The target is a thiamin biosynthesis protein from Campylobacter, or possibly one domain of it. The site lies across several strands and their neighbouring loops and includes the glycine-rich C-terminal tail. The binder is an antibody Fv. All structures and outcomes here are computed, and real binding may differ from these predictions.

Target: MINISVNSNIVSVKENTNLRYWLEQNGYKMDFIAVEIGGEIVKKQDWDSFLLRDGLSIEIVEFVGGG

Starting design: VH: QVQLQESGPGLVKPSETLSLTCTVSGGSSVSSRTVWGWIRQPPGKGLEWIGSIFLYVLTFYNPSLKSRVTISVDTSKNQFSLKMNSMTAADTAVYYCARVRLRLDPTTKKARLWYFDYWGQGTLVTVSS VL: QSALTQPPSVSGAPGQRVAISCTGSSAKVDIGDDLHWYQQLPRTAPKLLIYGSNNRPSGVPDRFSGSQSGTSASLVITGLQPEDEADYFCQSEIPEHPVLVFGTGTKVTVL

Backbone model:
């Protein structure tokens, strides 16, 4: 288990969890999010190959509709 | 003060591709955590949202135009662009670029597209042979 | 895709009150607190007039106000002035998807 920060909240995840898998398991709508790690955008095309590591700082913005 | 200026051709032939650029100045960056958008207005008619882009990577498109539209960012030139394929006479319009505000919930980090607070002056694009 | 419907035109004499409706085209359009209004003077870009249903940006006179109920909203102009002669557009976001939509537009004529 490793610890990461997601939107300033500490989250424990298994070592070598890939970013796309983690996003899906946490219910994010993949077409409506932007992901920034350590001040850099991680593009959707790179999510499958990005492995989560201890101490990463992740910012996620998810867009929703009205109503 | 944020300033937006459209540039591109005023005349496009039918079936060809429109390419417009919006230059952002006045201290704002296209890489900022804000949204940039394109809107058009056929002469004498209403406003139509074309699409928007957030953080140079996340795009939102009007479903009626989505198949023909691409919005992108050039961070090195502080610009964002509109490409619209397969132009017809019905696409003749004034094209505006604008800053789109977002409404962010500080707890959940969920965001909504909101309103347009700064607009470019607009550029007329005519589709004619 | 649902449109926001506005009357094509309204008119009034100087000093009068005019109201511009903005109505969703189906019961699924909830205008909520996300309805905005723009003023477009002749041959100029639109300018934000009201946001979040009833908030005025700095520099917008208090004779402009907004309200809404259910699937309908109104822009009200009291003390109508000659410089208020313009086109007015409402704008919202459709439910469930981040898609923006403008109203059909209303021309205000000052008699």
């Amino acid at each position: 288990m490793i610890n990461i920060s997601v939107n300033s909240n500490i989250v424990s995840v298994k070592e070598n969890t890939n970013l796309r898998y983690w996003l899906e398991q946490n219910g994010y709508k993949m077409d409506f999010i932007a992901v920034e790690i350590g001040g850099e955008i991680v593009k959707k095309q790179d999510w499958d190959s990005f492995l989560l590591r201890d101490g990463l700082s992740i910012e996620i913005v998810e867009f929703v509709g009205g109503g | 003060q944020v300033q937006l200026q459209e540039s591109g051709p005023g005349l496009v032939k039918p079936s060809e591709t429109l390419s417009l650029t919006c230059t952002v100045s006045g201290g704002s960056s296209v890489s900022s955590r804000t949204v940039w958008g394109w809107i058009r207005q056929p002469p004498g008619k209403g406003l139509e949202w074309i699409g928007s882009i957030f953080l140079y990577v996340l795009t939102f498109y009007n479903p009626s135009l989505k198949s023909r539209v691409t919005i992108s960012v050039d961070t090195s030139k502080n610009q964002f662009s509109l490409k619209m394929n397969s132009m017809t006479a019905a696409d003749t319009a004034v094209y505006y670029c604008a800053r789109v505000r977002l409404r962010l919930d500080p707890t959940t980090k969920k965001a909504r597209l909101w309103y347009f607070d700064y607009w470019g002056q607009g550029t007329l694009v005519t589709v004619s042979s | 895709q649902s449109a926001l419907t506005q009357p094509p035109s309204v008119s009034g004499a100087p000093g009068q009150r005019v109201a511009i409706s903005c109505t969703g085209s189906s019961a699924k359009v909830d205008i909520g607190d996300d309805l905005h209004w723009y003023q477009q003077l002749p041959r100029t870009a639109p300018k934000l007039l009201i946001y979040g249903s009833n908030n005025r940006p700095s520099g917008v006179p208090d004779r402009f106000s907004g309200s809404q109920s259910g699937t309908s909203a109104s822009l009200v102009i009291t003390g109508l002035q000659p410089e208020d002669e313009a086109d007015y557009f409402c704008q919202s976001e459709i439910p469930e998807h981040p898609v923006l939509v403008f109203g059909t537009g209303t021309k205000v004529t000052v008699l």

Numbering is sequential along each chain. Binder residues are marked heavy or light, and unmarked residues belong to the target. Each variant is compared with the working design, the best so far.

The first variant is heavy L55H + heavy V57W + light H97T. Heavy Leu55 and heavy Val57, in CDR-H2, rest against Ile41, the valine also against Lys43, while light His97 grazes Gly65 and Gly66. It scores below the starting design. Both new heavy residues reach Ile41, but the tryptophan trades Lys43 for Ala34, and heavy Phe54 loses Val61. The bulky ring may displace its neighbours.

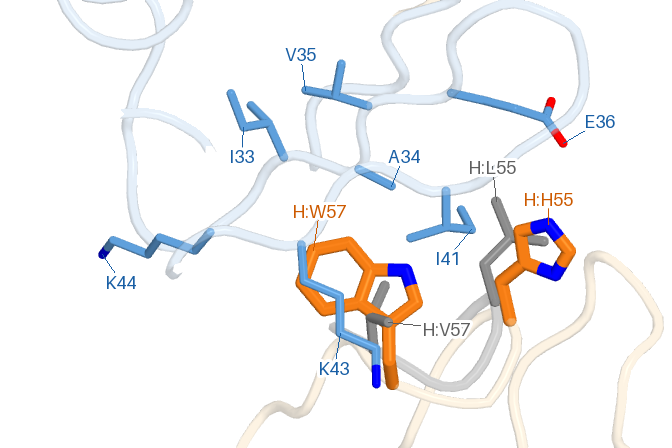
Heavy V57W and L55H near Ala34, Ile41 and Lys43, with old side chains gray, new ones orange and target residues blue. In every panel, a dashed line is a polar contact in that particular model; only those that persist from model to model count as bonds in the text.

In heavy F54I + heavy Y56L + light I94M, heavy Phe54 initially spans Ala34, Val61 and Phe63, heavy Tyr56 touches Ile41, and light Ile94 hydrogen-bonds to Gly66, backbone to backbone. The variant scores level with the working design and is not kept. The isoleucine retains only Phe63 and the leucine has no steady partner, so some packing appears dispensable. The methionine preserves the Gly66 bond, which needs no particular side chain.

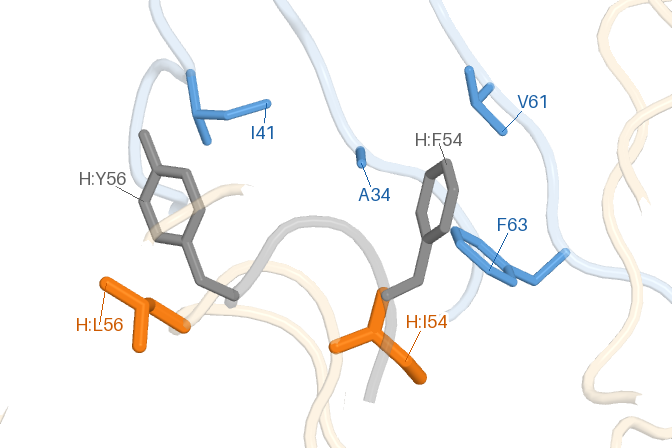
Heavy F54I and Y56L with Ala34, Ile41, Val61 and Phe63.

Heavy S32R + heavy F60L + light P95K replaces a CDR-H1 serine with no steady contact, a CDR-H2 phenylalanine against Phe63 and a CDR-L3 proline skirting Gly66. This variant scores above the working design and replaces it. Heavy Leu60 meets both Phe32 and Phe63, light Lys95 settles against Gly66, and heavy Arg32 finds no steady partner. Leucine may fit the two aromatic rings better, although its contribution is not isolated.

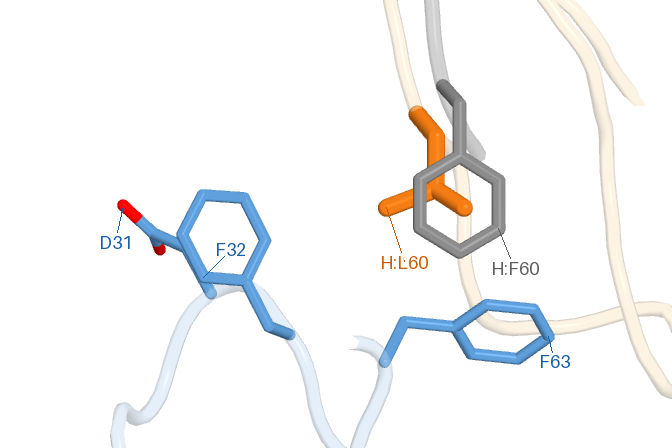
Heavy F60L with Asp31, Phe32 and Phe63.

Heavy Y56H + heavy L102R + heavy K110S alters residues touching Ile41, Phe63 and Val64, respectively. Predicted binding is much weaker, and the complex cannot be placed reliably. All three sites become less suited to nonpolar packing, and a charge beside Phe63 is a plausible cost.

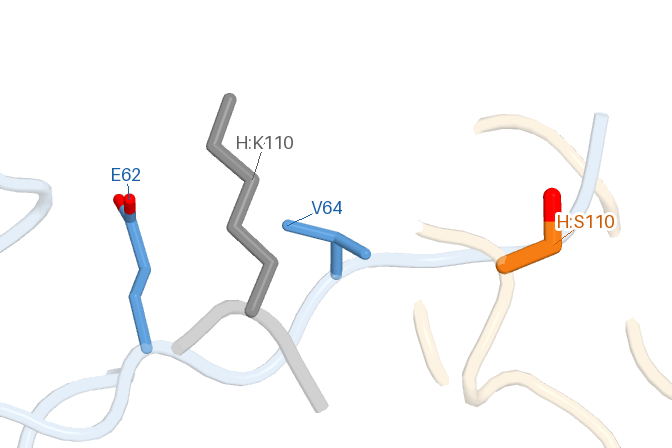
Heavy K110S near Glu62 and Val64, overlaid on the earlier design's pose.

Next is heavy F54W + heavy A111S + light P98W. Heavy Phe54 covers Ala34, Val61 and Phe63; heavy Ala111 touches Phe63 and pairs its backbone with Glu62 and Val64; light Pro98 meets Phe32, Phe63 and Val64. The variant scores far below the working design. No dependable binding mode emerges, perhaps because two tryptophans overcrowd the surroundings of Phe63.

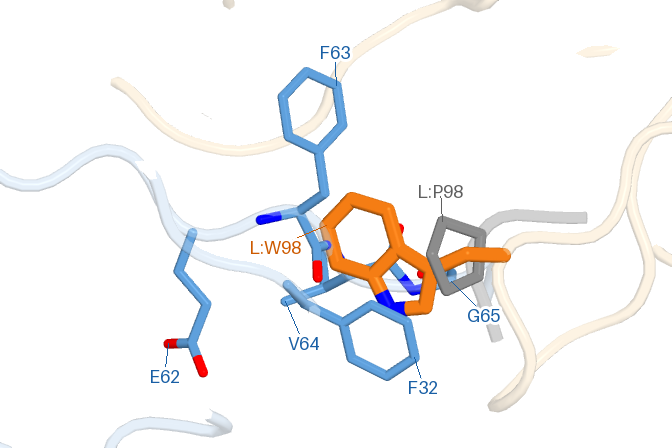
Light P98W near Phe32, Phe63 and Val64, overlaid on the earlier design's pose.

Heavy F54G + heavy L58Y + heavy T59H changes the same phenylalanine, a leucine contacting Phe32, Ile33, Ala34 and Phe63, and a threonine brushing Asp31. It is predicted to bind much more weakly, with its position on the target uncertain. Glycine removes a hydrophobic side chain entirely, while tyrosine may be too large for the leucine's place.

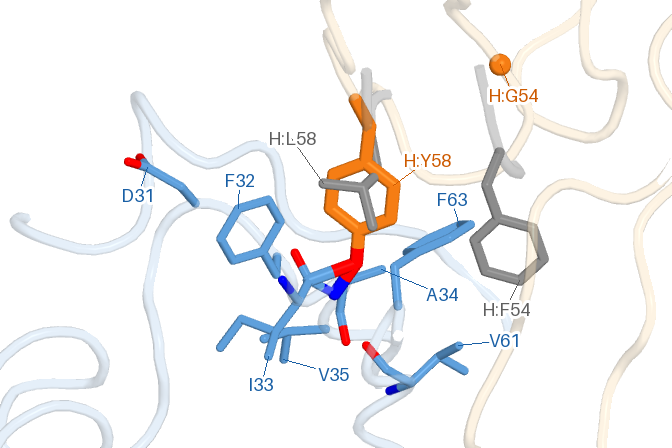
Heavy L58Y and F54G with Phe32, Ile33, Ala34, Val61 and Phe63.

Heavy F54L + heavy L55A + heavy L113R again replaces heavy Phe54, along with leucines against Ile41 and Phe63, respectively. The result scores far below the working design. Heavy Leu54 keeps only Phe63, and neither the alanine nor the arginine holds a steady contact, though a few new contacts form elsewhere. Isoleucine was tolerated at heavy 54 with the same reduced reach, so losing the two leucines may matter more.

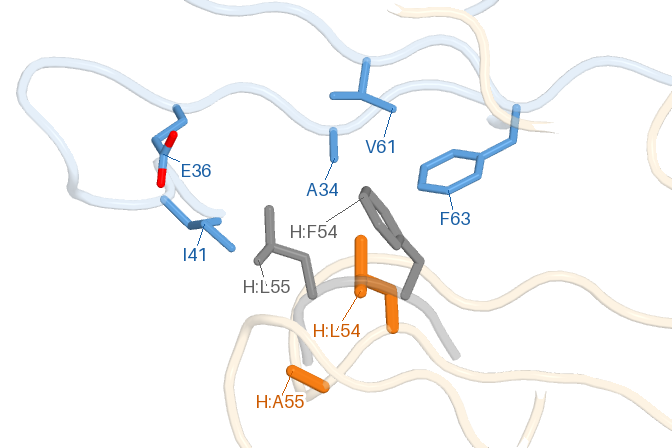
Heavy F54L and L55A with Ala34, Ile41, Val61 and Phe63.

In heavy R112Y + heavy L113W + light E93L, the original residues lie against Val64, Phe63 and Gly65, in that order. Predicted binding weakens sharply. The leucine retains Gly65, but the tyrosine only grazes Val64 and the tryptophan has no steady contact. Heavy Phe54 loses Ala34 and Val61 while other residues move onto Phe63, suggesting that the added bulk rearranges the interface.

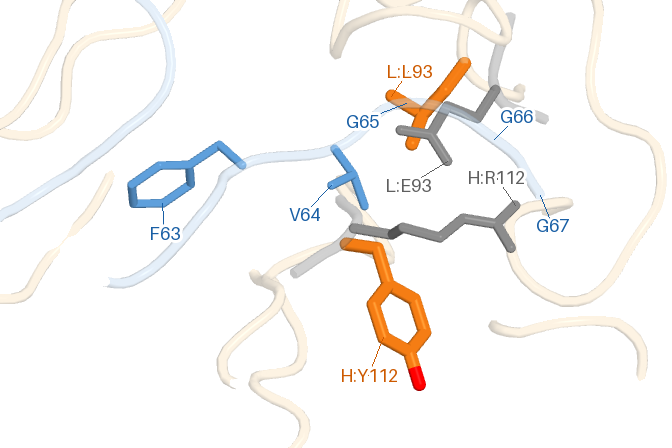
Light E93L and heavy R112Y along the tail from Phe63 to Gly67.

Heavy V57D + heavy A111W + heavy R112Y changes the valine against Ile41 and Lys43, the backbone-paired alanine beside Phe63, and the arginine against Val64. It scores far below the working design. The tryptophan keeps the backbone bonds and adds Val61, and the tyrosine extends along Val64 to Gly66. However, the aspartate touches only Lys43, and heavy Tyr56 also leaves Ile41. The added contacts apparently fail to compensate for disturbed CDR-H2 packing.

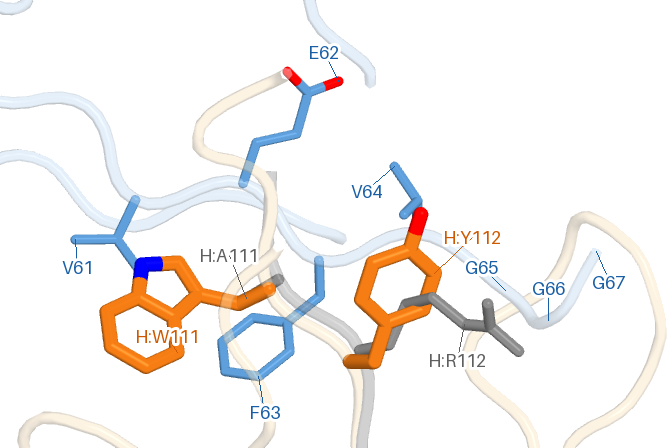
Heavy A111W and R112Y along the stretch from Val61 to Gly67.

Heavy R33N + heavy R112A + heavy L113V replaces an arginine salt-bridged to Glu36 and the residues against Val64 and Phe63. This variant is predicted to bind much more weakly. The asparagine has no steady partner, the alanine scarcely reaches Val64, and the valine keeps Phe63. Heavy Arg32 takes over the salt bridge, but heavy Val35 loses Phe63 and heavy Tyr56 loses Ile41, so shifted packing may explain more than charge does.

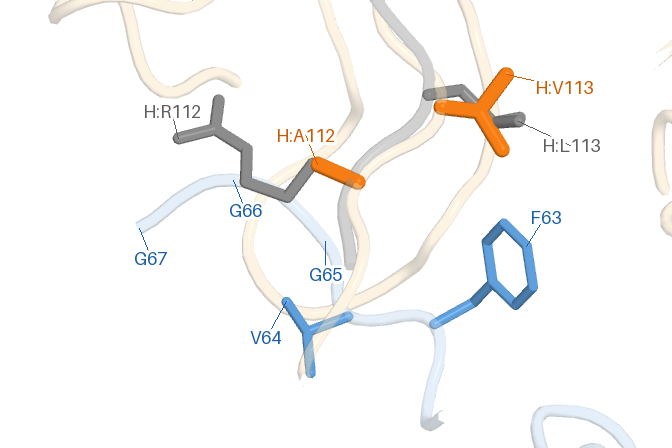
Heavy R112A and L113V beside Phe63, Val64 and the terminal glycines.

Heavy R33I + heavy V35G + heavy L60Y involves the Glu36 salt bridge, a valine against Phe63, and the leucine between Phe32 and Phe63. It scores far below the working design and yields no trustworthy complex. Lost charge pairing, a cavity left by glycine and an oversized tyrosine could each contribute.

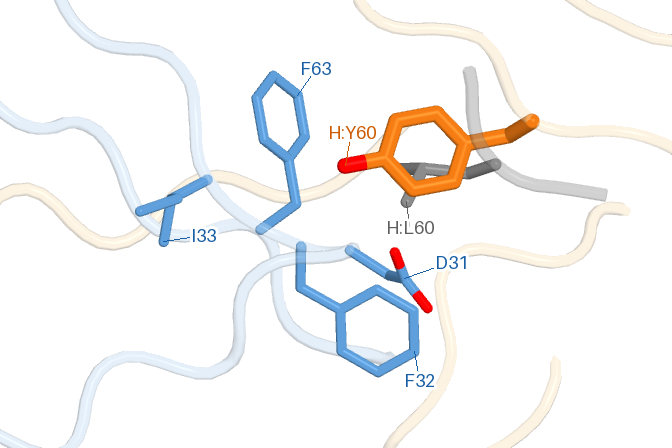
Heavy L60Y with Asp31, Phe32, Ile33 and Phe63.

In heavy K109G + light D33T + light H97I, the lysine touches Asn7 and bonds to the Glu62 backbone, the aspartate has no steady contact, and the histidine skims Gly65 and Gly66. The variant is predicted to bind more tightly and becomes the working design. Glycine keeps the backbone bond without touching Asn7, while the new light residues make little or no contact. Heavy Leu104 gains Val61, and light Glu93 hydrogen-bonds to Gly66. A more flexible CDR-H3 may seat better, though the three effects cannot be separated.

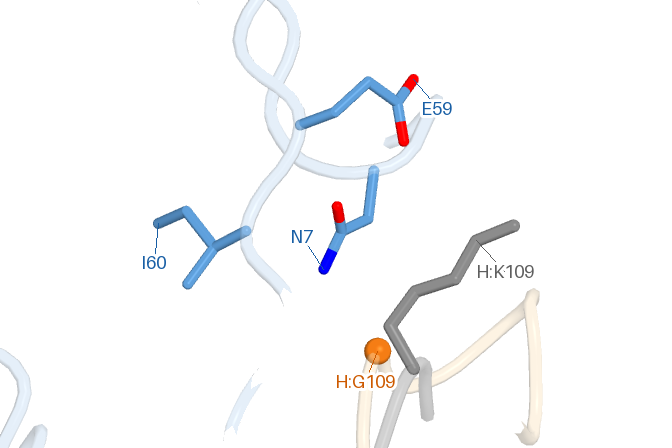
Heavy K109G near Asn7, Glu59 and Ile60.

Heavy Y56Q + heavy T107R + heavy R112E replaces the tyrosine against Ile41, a threonine at the fringe of Asn7 and Asn9, and the arginine against Val64. It scores above the working design and is carried forward. The glutamine and glutamate make only glancing contacts, and heavy Lys110 loses a salt bridge with Glu62. New backbone hydrogen bonds, from heavy Arg107 to Asn9 and from light Glu96 to Lys29, may account for the gain.

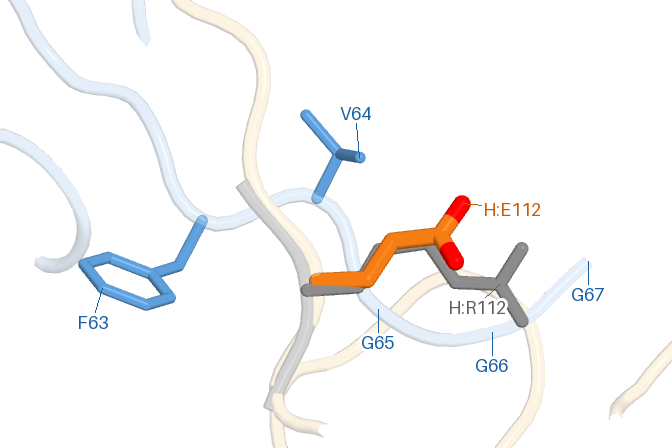
Heavy R112E beside Phe63, Val64 and Gly65.

Heavy L102R + heavy T108I + light I94V changes the leucine against Phe63 and residues with backbone hydrogen bonds to Asn7 and Gly66, respectively. Predicted binding is much weaker. The valine keeps its bond, but the isoleucine loses the one to Asn7. The arginine still touches Phe63, where its charge is probably unfavourable, consistent with the earlier variant carrying it.

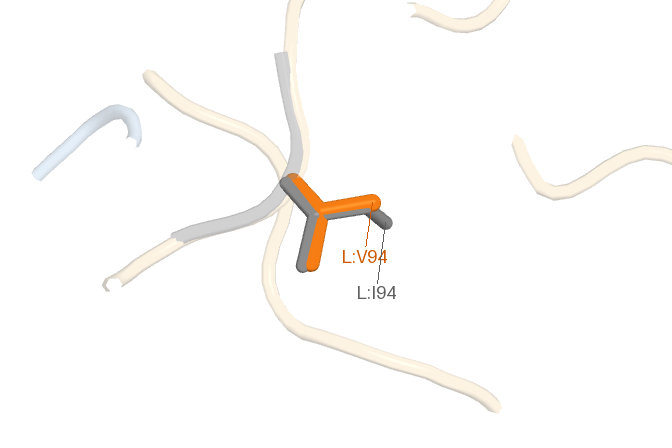
Light I94V, with no target residue close enough to be drawn.

Heavy L60Y + heavy L102V + heavy L104T replaces three leucines: one against Phe32 and Phe63, one against Phe63, and one against Val61. The variant scores far below the working design, with no reliable placement. Both variants carrying heavy Tyr60 share this result, suggesting a poor fit, although shortening the CDR-H3 side chains may also loosen the packing.

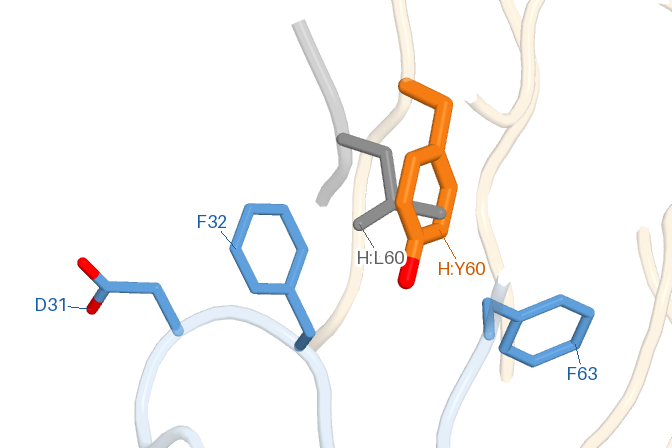
Heavy L60Y with Asp31, Phe32 and Phe63.

The best design combines heavy S32R + Y56Q + F60L + T107R + K109G + R112E with light D33T + P95K + H97I. It scores far above the starting design, and its interface is predicted with confidence.

Final design: VH: QVQLQESGPGLVKPSETLSLTCTVSGGSSVSRRTVWGWIRQPPGKGLEWIGSIFLQVLTLYNPSLKSRVTISVDTSKNQFSLKMNSMTAADTAVYYCARVRLRLDPRTGKAELWYFDYWGQGTLVTVSS VL: QSALTQPPSVSGAPGQRVAISCTGSSAKVDIGTDLHWYQQLPRTAPKLLIYGSNNRPSGVPDRFSGSQSGTSASLVITGLQPEDEADYFCQSEIKEIPVLVFGTGTKVTVL

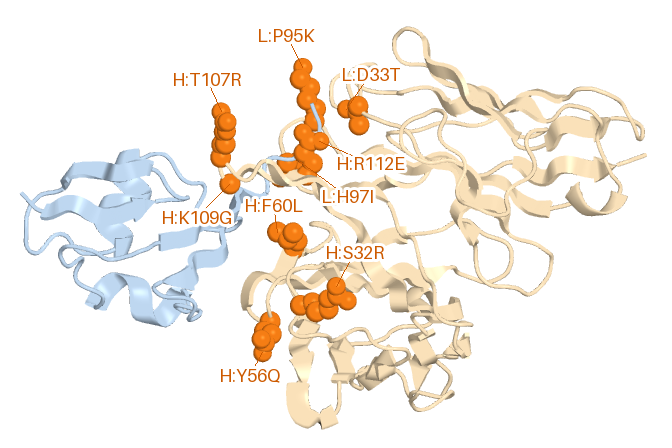
The final complex, with the target pale blue, the binder pale orange and side chains that differ from the start as orange spheres.

The predictions favor a closely fitted hydrophobic enclosure around Phe63, extending to Phe32, Ala34 and Val61. It uses valine at heavy 35, phenylalanine at heavy 54 (isoleucine is tolerated), leucines at heavy 58, 60, 102, 104 and 113, alanine at heavy 111 and proline at light 98. Aliphatic residues at heavy 55 and 57 cover Ile41, and heavy Arg33 pairs with Glu36.

Backbone hydrogen bonds complete the interface: heavy 107 and 108 with Asn9 and Asn7, heavy 109 and 111 with Glu62 and Val64, and light 94 and 96 with Gly66. Glycine suffices at heavy 109, and peripheral heavy 56 and 112 can take polar side chains. The predictions disfavor added aromatic bulk, charge or glycine in the hydrophobic enclosure, and loss of heavy Arg33. Because substitutions always come in groups, each single-position preference remains an inference.